Substitutions in a minibinder against a CsoR family transcriptional regulator

The target was a CsoR family transcriptional regulator from Eubacteriales.

Target sequence: MNQEEGCTCRHKHREVTEERGLMNRLNRIEGQIRGIKSMVEDERYCVDIITQVAAVQAALNSFNKVLLERHIKSCVVDDIRRGDSDATVEELCRTLQKMMK

Starting binder sequence: MNIEPLLDLIQTVTNEFVGYDKEITAILDKIRDVGAGEGEEADKELRKLIEEFLKLAEKKLKGQPPEIAKIAMKLFRRMFELYMENR

Predicted structure:
């Protein structure tokens, strides 16, 4: 008999598919940062480097959006239906505010 | 970070509580278009559109338990406040 975990920890296909999507985004971002490191080592023009930094910022924002969409769909709605709504709304708003900085 | 992802997240909240709704989506698209502008006239139009959104969302939520509708409306208001503060 398997260990009791969370409600989603044993659903391999759904967790693996979601994890693969998130990891693919992170792997791409990692490659982009490695590219920026090479540009610095190669003494590339600073405007070209800054352009690549902007692309990484956009990729991170896209990753955060995906994470929050999944969080809203899986956790926020469930918490509201259980009656924990004030804390959930406040936490979501704080998280959104951090993303705006 | 630009504010565009916040409007996408508001659409996500709408879909979870109301479902896809052409009228609400059209208002969000107008908000996105006006939000690209700046100044007092853009702010005034955004407040008008946000009020239209909130009135329509409240109407569409009448089929939900009142506690759920109340919380969904609170969430919409807080997200639009954040949008206006950070645009």
């Amino acid at each position: 008999m398997n260990q009791e975990e969370g409600c989603t920890c044993r659903h391999k296909h759904r967790e693996v598919t979601e994890e693969r999507g998130l990891m693919n985004r992170l792997n791409r971002i990692e490659g982009q940062i490695r590219g920026i490191k090479s540009m610095v080592e190669d003494e590339r023009y600073c405007v070209d480097i800054i352009t690549q930094v902007a692309a990484v910022q956009a990729a991170l924002n896209s990753f955060n959006k995906v994470l929050l969409e999944r969080h809203i769909k899986s956790c926020v709605v469930d918490d509201i239906r259980r009656g924990d709504s004030d804390a959930t709304v406040e936490e979501l708003c704080r998280t959104l505010q951090k993303m705006m900085k | 970070m630009n504010i565009e992802p916040l409007l996408d997240l508001i659409q996500t909240v709408t879909n979870e509580f109301v479902g896809y709704d052409k009228e609400i989506t059209a208002i969000l698209d107008k908000i996105r278009d006006v939000g690209a502008g700046e100044g007092e006239e853009a702010d005034k139009e955004l407040r008008k559109l946000i009020e239209e959104f909130l009135k329509l969302a409240e109407k569409k939520l009448k089929g939900q338990p009142p506690e759920i509708a109340k919380i969904a409306m609170k969430l919409f208001r807080r997200m639009f406040e954040l949008y206006m503060e950070n645009r």

All structures and binding effects described here came from prediction, not measurement.

Step 1 was E16Q, in the binder's first helix, where the glutamate lay against target K73. Modelled with the target, the variant was seemingly a weaker binder. It could not be placed reliably, but since glutamine is similar in size and neutral, the negative charge beside the lysine probably mattered.

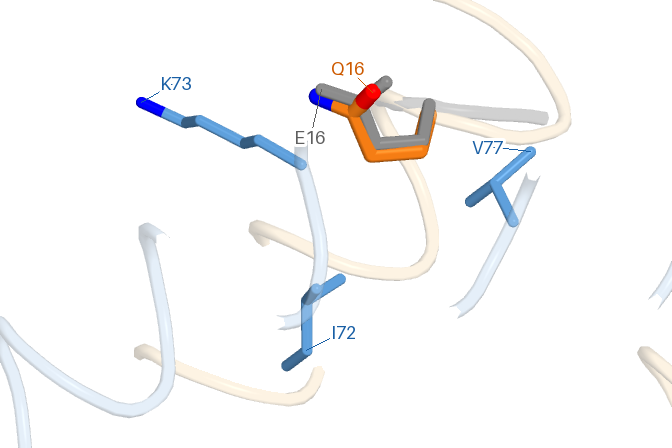
E16Q, with the old side chain in gray, the new one in orange, and target I72, K73 and V77 in blue. Only one of the repeated predictions is pictured each time, with dashes for its possible hydrogen bonds; some don't hold up in repeat predictions, and the text doesn't count them.

Step 2, D8Y, replaced a first-helix aspartate that formed a salt bridge with target K65. The prediction was looser binding than for the parent sequence, meaning the best design so far. No dependable structure emerged, though tyrosine's inability to make that charge pair was a plausible cause.

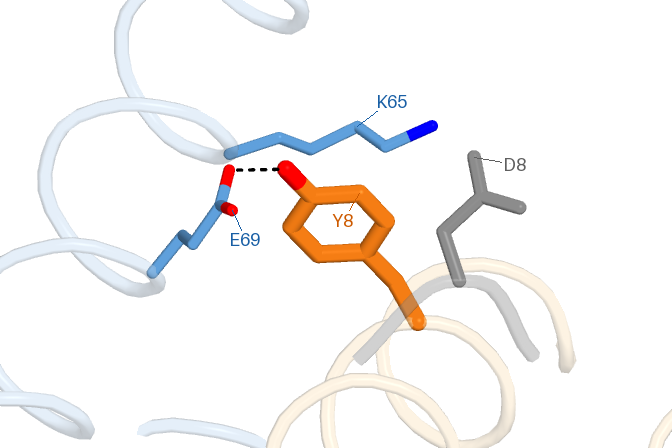
D8Y beside target K65 and E69.

Step 3 made I71R in the fourth helix, where the isoleucine touched target I80 and S85. Given this substitution, the binder was predicted to bind far better. The arginine rested against target I80 and G83 and donated a hydrogen bond to the I80 backbone. Its long stem and polar tip probably suited a helix end, where backbone carbonyls are often free. I71R was carried forward.

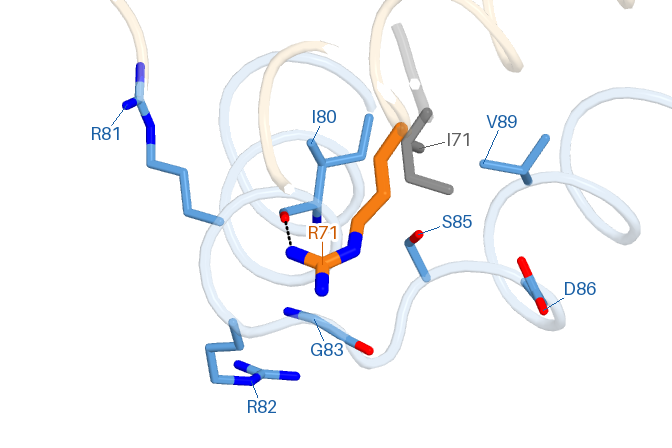
I71R with target I80, G83, S85 and their neighbours.

Step 4, L82M, changed a fourth-helix leucine that contacted target C93, L96 and Q97. The modelled variant appeared to be a weaker binder. Methionine kept those partners and added target M100, while the binder's N-terminal residues rearranged, gaining some contacts and losing others. The contacts gave no clear explanation for the decline.

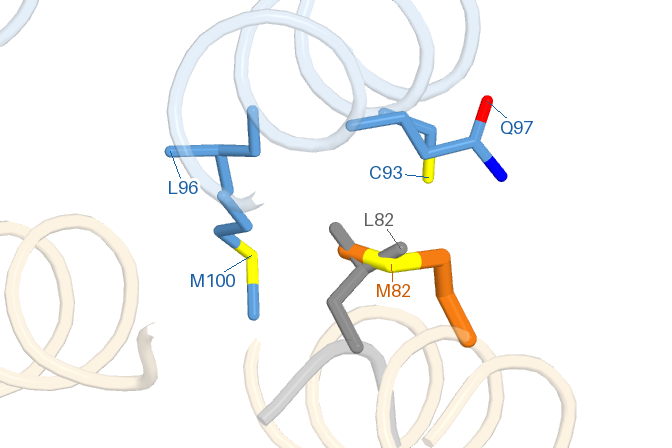
L82M among target C93, L96, Q97 and M100.

Step 5 was F53L, at a third-helix position with no consistent target contact. Predicted binding was on par with the parent sequence, which was retained. Leucine also stayed clear of the target, and the smaller hydrophobic side chain was apparently tolerated.

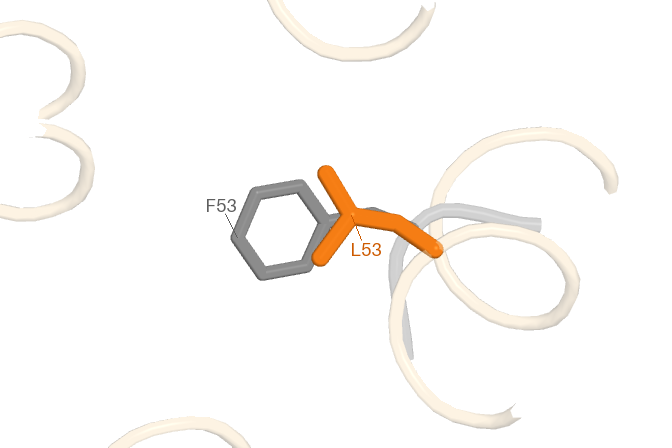
F53L, with no target residue close enough to draw.

Step 6, G35A, altered a second-helix glycine that also lay away from the target. With alanine there, the binder was expected to bind far worse. The alanine made no lasting contact either, but the binder shifted, and its M1, I3 and P5 lost contacts with the target. Glycine may have allowed a backbone shape that alanine disfavors.

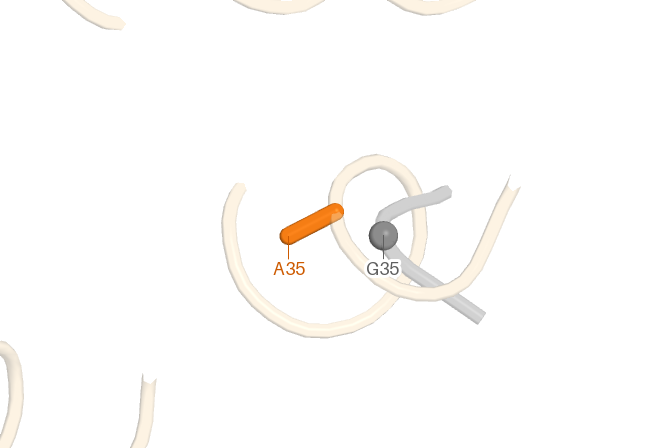
G35A, with no target residue nearby.

Step 7 introduced F17H in the first helix, where the phenylalanine sat against target V77, I80 and R81. In the model, this was seemingly a far weaker binder. Its position on the target was uncertain, but a smaller, more polar ring probably matched this largely hydrophobic patch poorly.

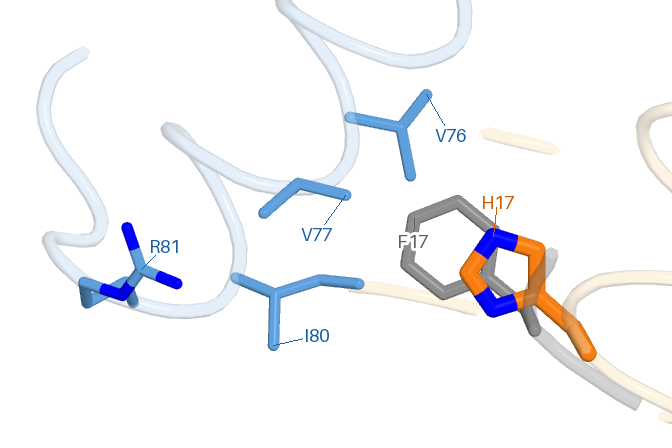
F17H near target V76, V77, I80 and R81.

Step 8 was E16K. In the parent sequence, this glutamate now touched target K73 and V77 and had a backbone hydrogen bond to target R81. Binding was computed to be far looser, with no reliable placement. Together with E16Q, this suggested that removing the negative charge near basic target residues was costly, and reversing it more so.

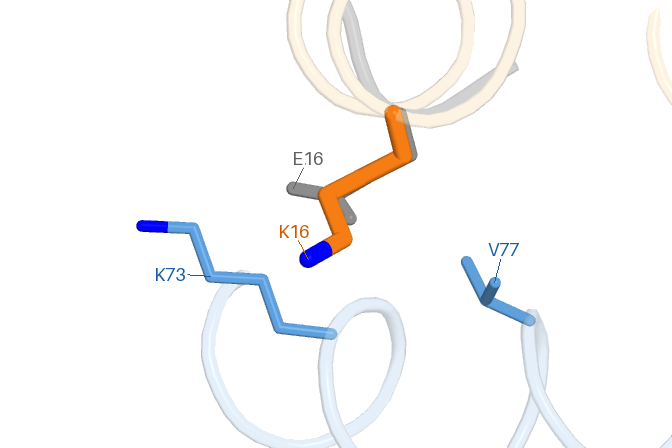
E16K beside target K73 and V77.

Step 9, L6Y, replaced a first-helix leucine lying on target L96 and M100. With this change, the binder was predicted to bind far worse. Tyrosine touched the same residues, but binder L82 lost contact with target L96, so the larger ring may have disturbed the neighbouring packing.

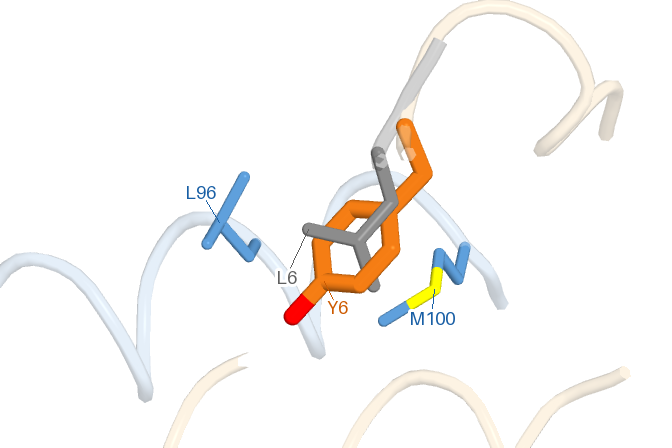
L6Y with target L96 and M100.

Step 10 made T12R in the first helix, where the threonine leaned on target K73. The modelled variant looked like a far weaker binder. Arginine left that lysine and formed a salt bridge with target E69. Exposed charge pairs often contribute little, and this one perhaps could not replace the threonine's compact fit.

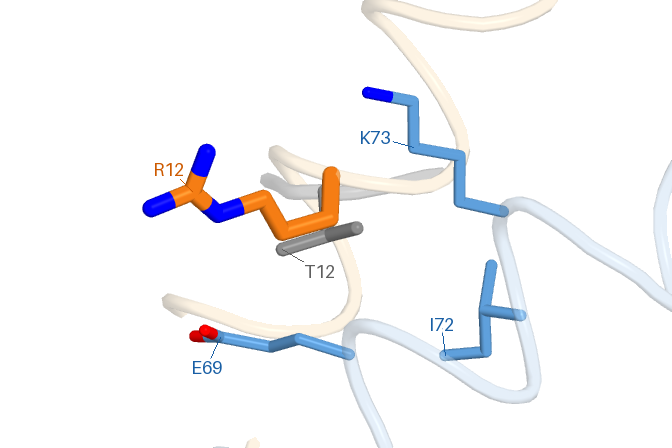
T12R near target E69, I72 and K73.

Step 11, L82K, replaced the fourth-helix leucine resting on target C93, L96 and Q97. Predicted binding was far looser than for the parent sequence. The lysine only grazed target Q97, probably because its charged tip favored water over the nonpolar surface that leucine had covered.

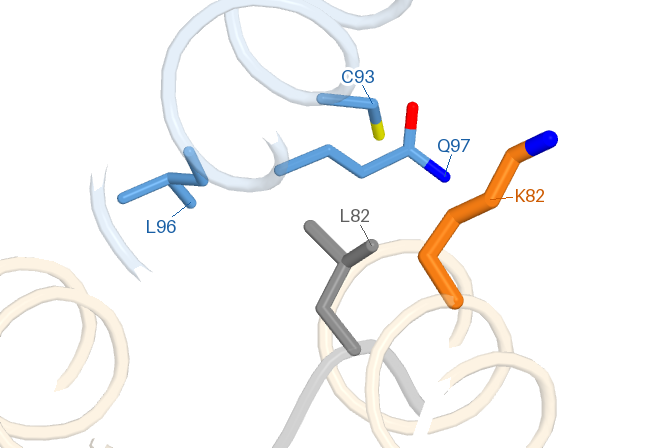
L82K beside target C93, L96 and Q97.

Step 12 was L9A, at a first-helix leucine that touched target L68, E69 and I72. Given alanine, the binder was expected to bind better. The alanine met target L96 instead, and binder N2 formed a backbone-to-backbone hydrogen bond with target M100. That bond had also appeared with L82M and L82K, so it could not explain the gain alone. The smaller side chain may have let the helix settle more comfortably. L9A joined I71R in the parent sequence.

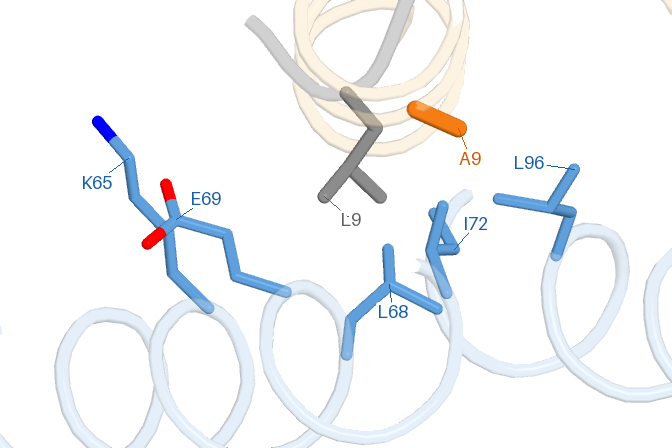
L9A among target L68, E69, I72 and L96.

Step 13, A9E, changed the same position, where alanine now lay against target L96. Modelled in the complex, the variant was seemingly a far weaker binder. Glutamate reached target L68 and I72 as well as L96, but placing a charge among these hydrophobic residues probably cost more than the added contact returned.

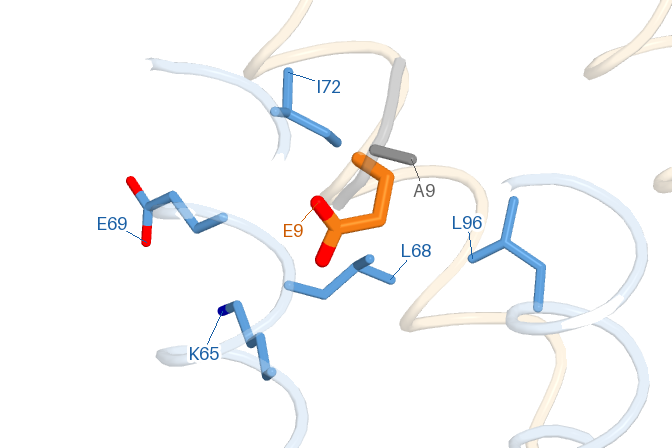
A9E with target L68, I72 and L96.

Step 14 was F17Y, at the first-helix ring covering target V77, I80 and R81. The computed outcome was far looser binding than for the parent sequence. Tyrosine stayed on target V77 and I80 and hydrogen-bonded to the V77 backbone, but lost R81. As with histidine, added polarity seemed ill suited to this patch, even with a hydrogen-bond partner available.

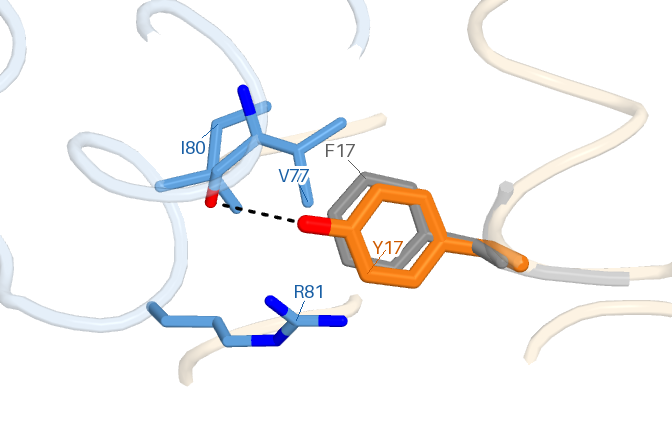
F17Y beside target V77, I80 and R81.

Step 15 applied L82M to the L9A/I71R parent sequence, in which the leucine touched target C93, Q97 and M100. With methionine, the binder was predicted to bind better. The flexible side chain kept those contacts and reached target L96, while binder R78 and Y83 gained packing against target E90 and M100, respectively. Only L9A distinguished this background from that of step 4, where the effect was the opposite, so it may have reseated the binder in a way that suited methionine. L82M was carried forward.

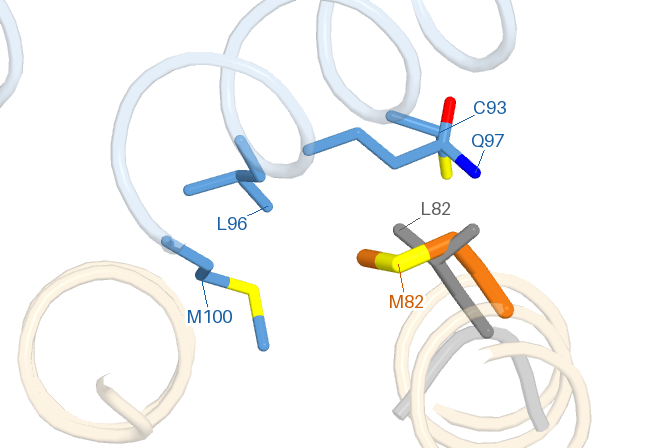
L82M with target C93, L96, Q97 and M100.

Step 16, M79W, replaced a fourth-helix methionine that rested on target L96. The modelled variant appeared to be a far weaker binder. Tryptophan touched target L92 as well as L96, but binder L6 came away from target M100, and binder R78 lost its packing against target E90. The rigid ring may have been too bulky for the space.

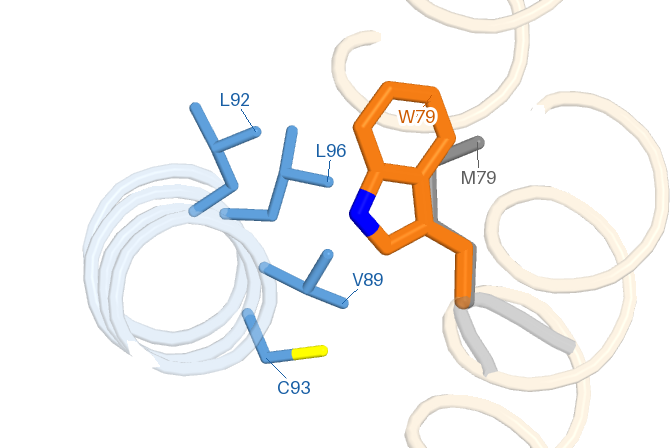
M79W among target V89, L92, C93 and L96.

Step 17 was A72T, at a fourth-helix alanine that only brushed target I80. Predicted binding was about level with the parent sequence, which was kept. Threonine made similarly marginal contact, suggesting that this position contributed little.

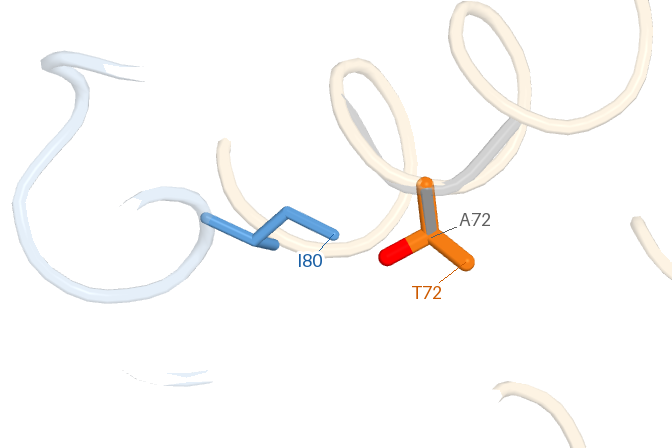
A72T next to target I80.

The best design overall was L9A/I71R/L82M, which had a confidently modelled interface and was predicted to bind far better than the starting binder.

Final binder sequence: MNIEPLLDAIQTVTNEFVGYDKEITAILDKIRDVGAGEGEEADKELRKLIEEFLKLAEKKLKGQPPEIAKRAMKLFRRMFEMYMENR

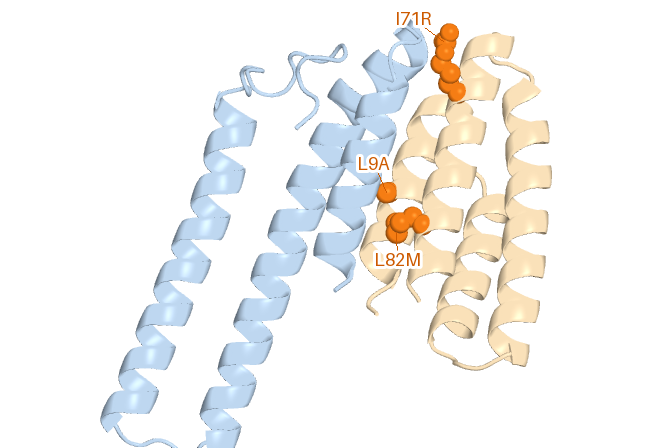
The whole final complex, with the target in pale blue, the binder in pale orange and the L9A/I71R/L82M side chains as orange spheres.

The predictions favored a binder whose first and fourth helices covered the target's hydrophobic patches with closely fitting side chains. Around target L96 and M100, that meant leucine at binder position 6, a small alanine at 9 and methionine at 79, with methionine at 82 preferred only alongside A9. Around target V77 and I80, it meant a nonpolar phenylalanine at binder position 17 and an arginine at 71 able to reach the target backbone. Acidic residues were favored at binder positions 8 and 16, near target K65 and K73. Binder K74 and R78 formed salt bridges with target D86 and E90, although neither was varied.

The predictions disfavored large aromatics at binder positions 6 and 79, glutamate at 9, lysine at 82, polar rings at 17, arginine at 12, loss of the negative charge at 8 or 16, and alanine in place of G35. An added contact or hydrogen bond was no assurance of better predicted binding, which seemed to depend more on how a side chain's size and polarity suited its surroundings.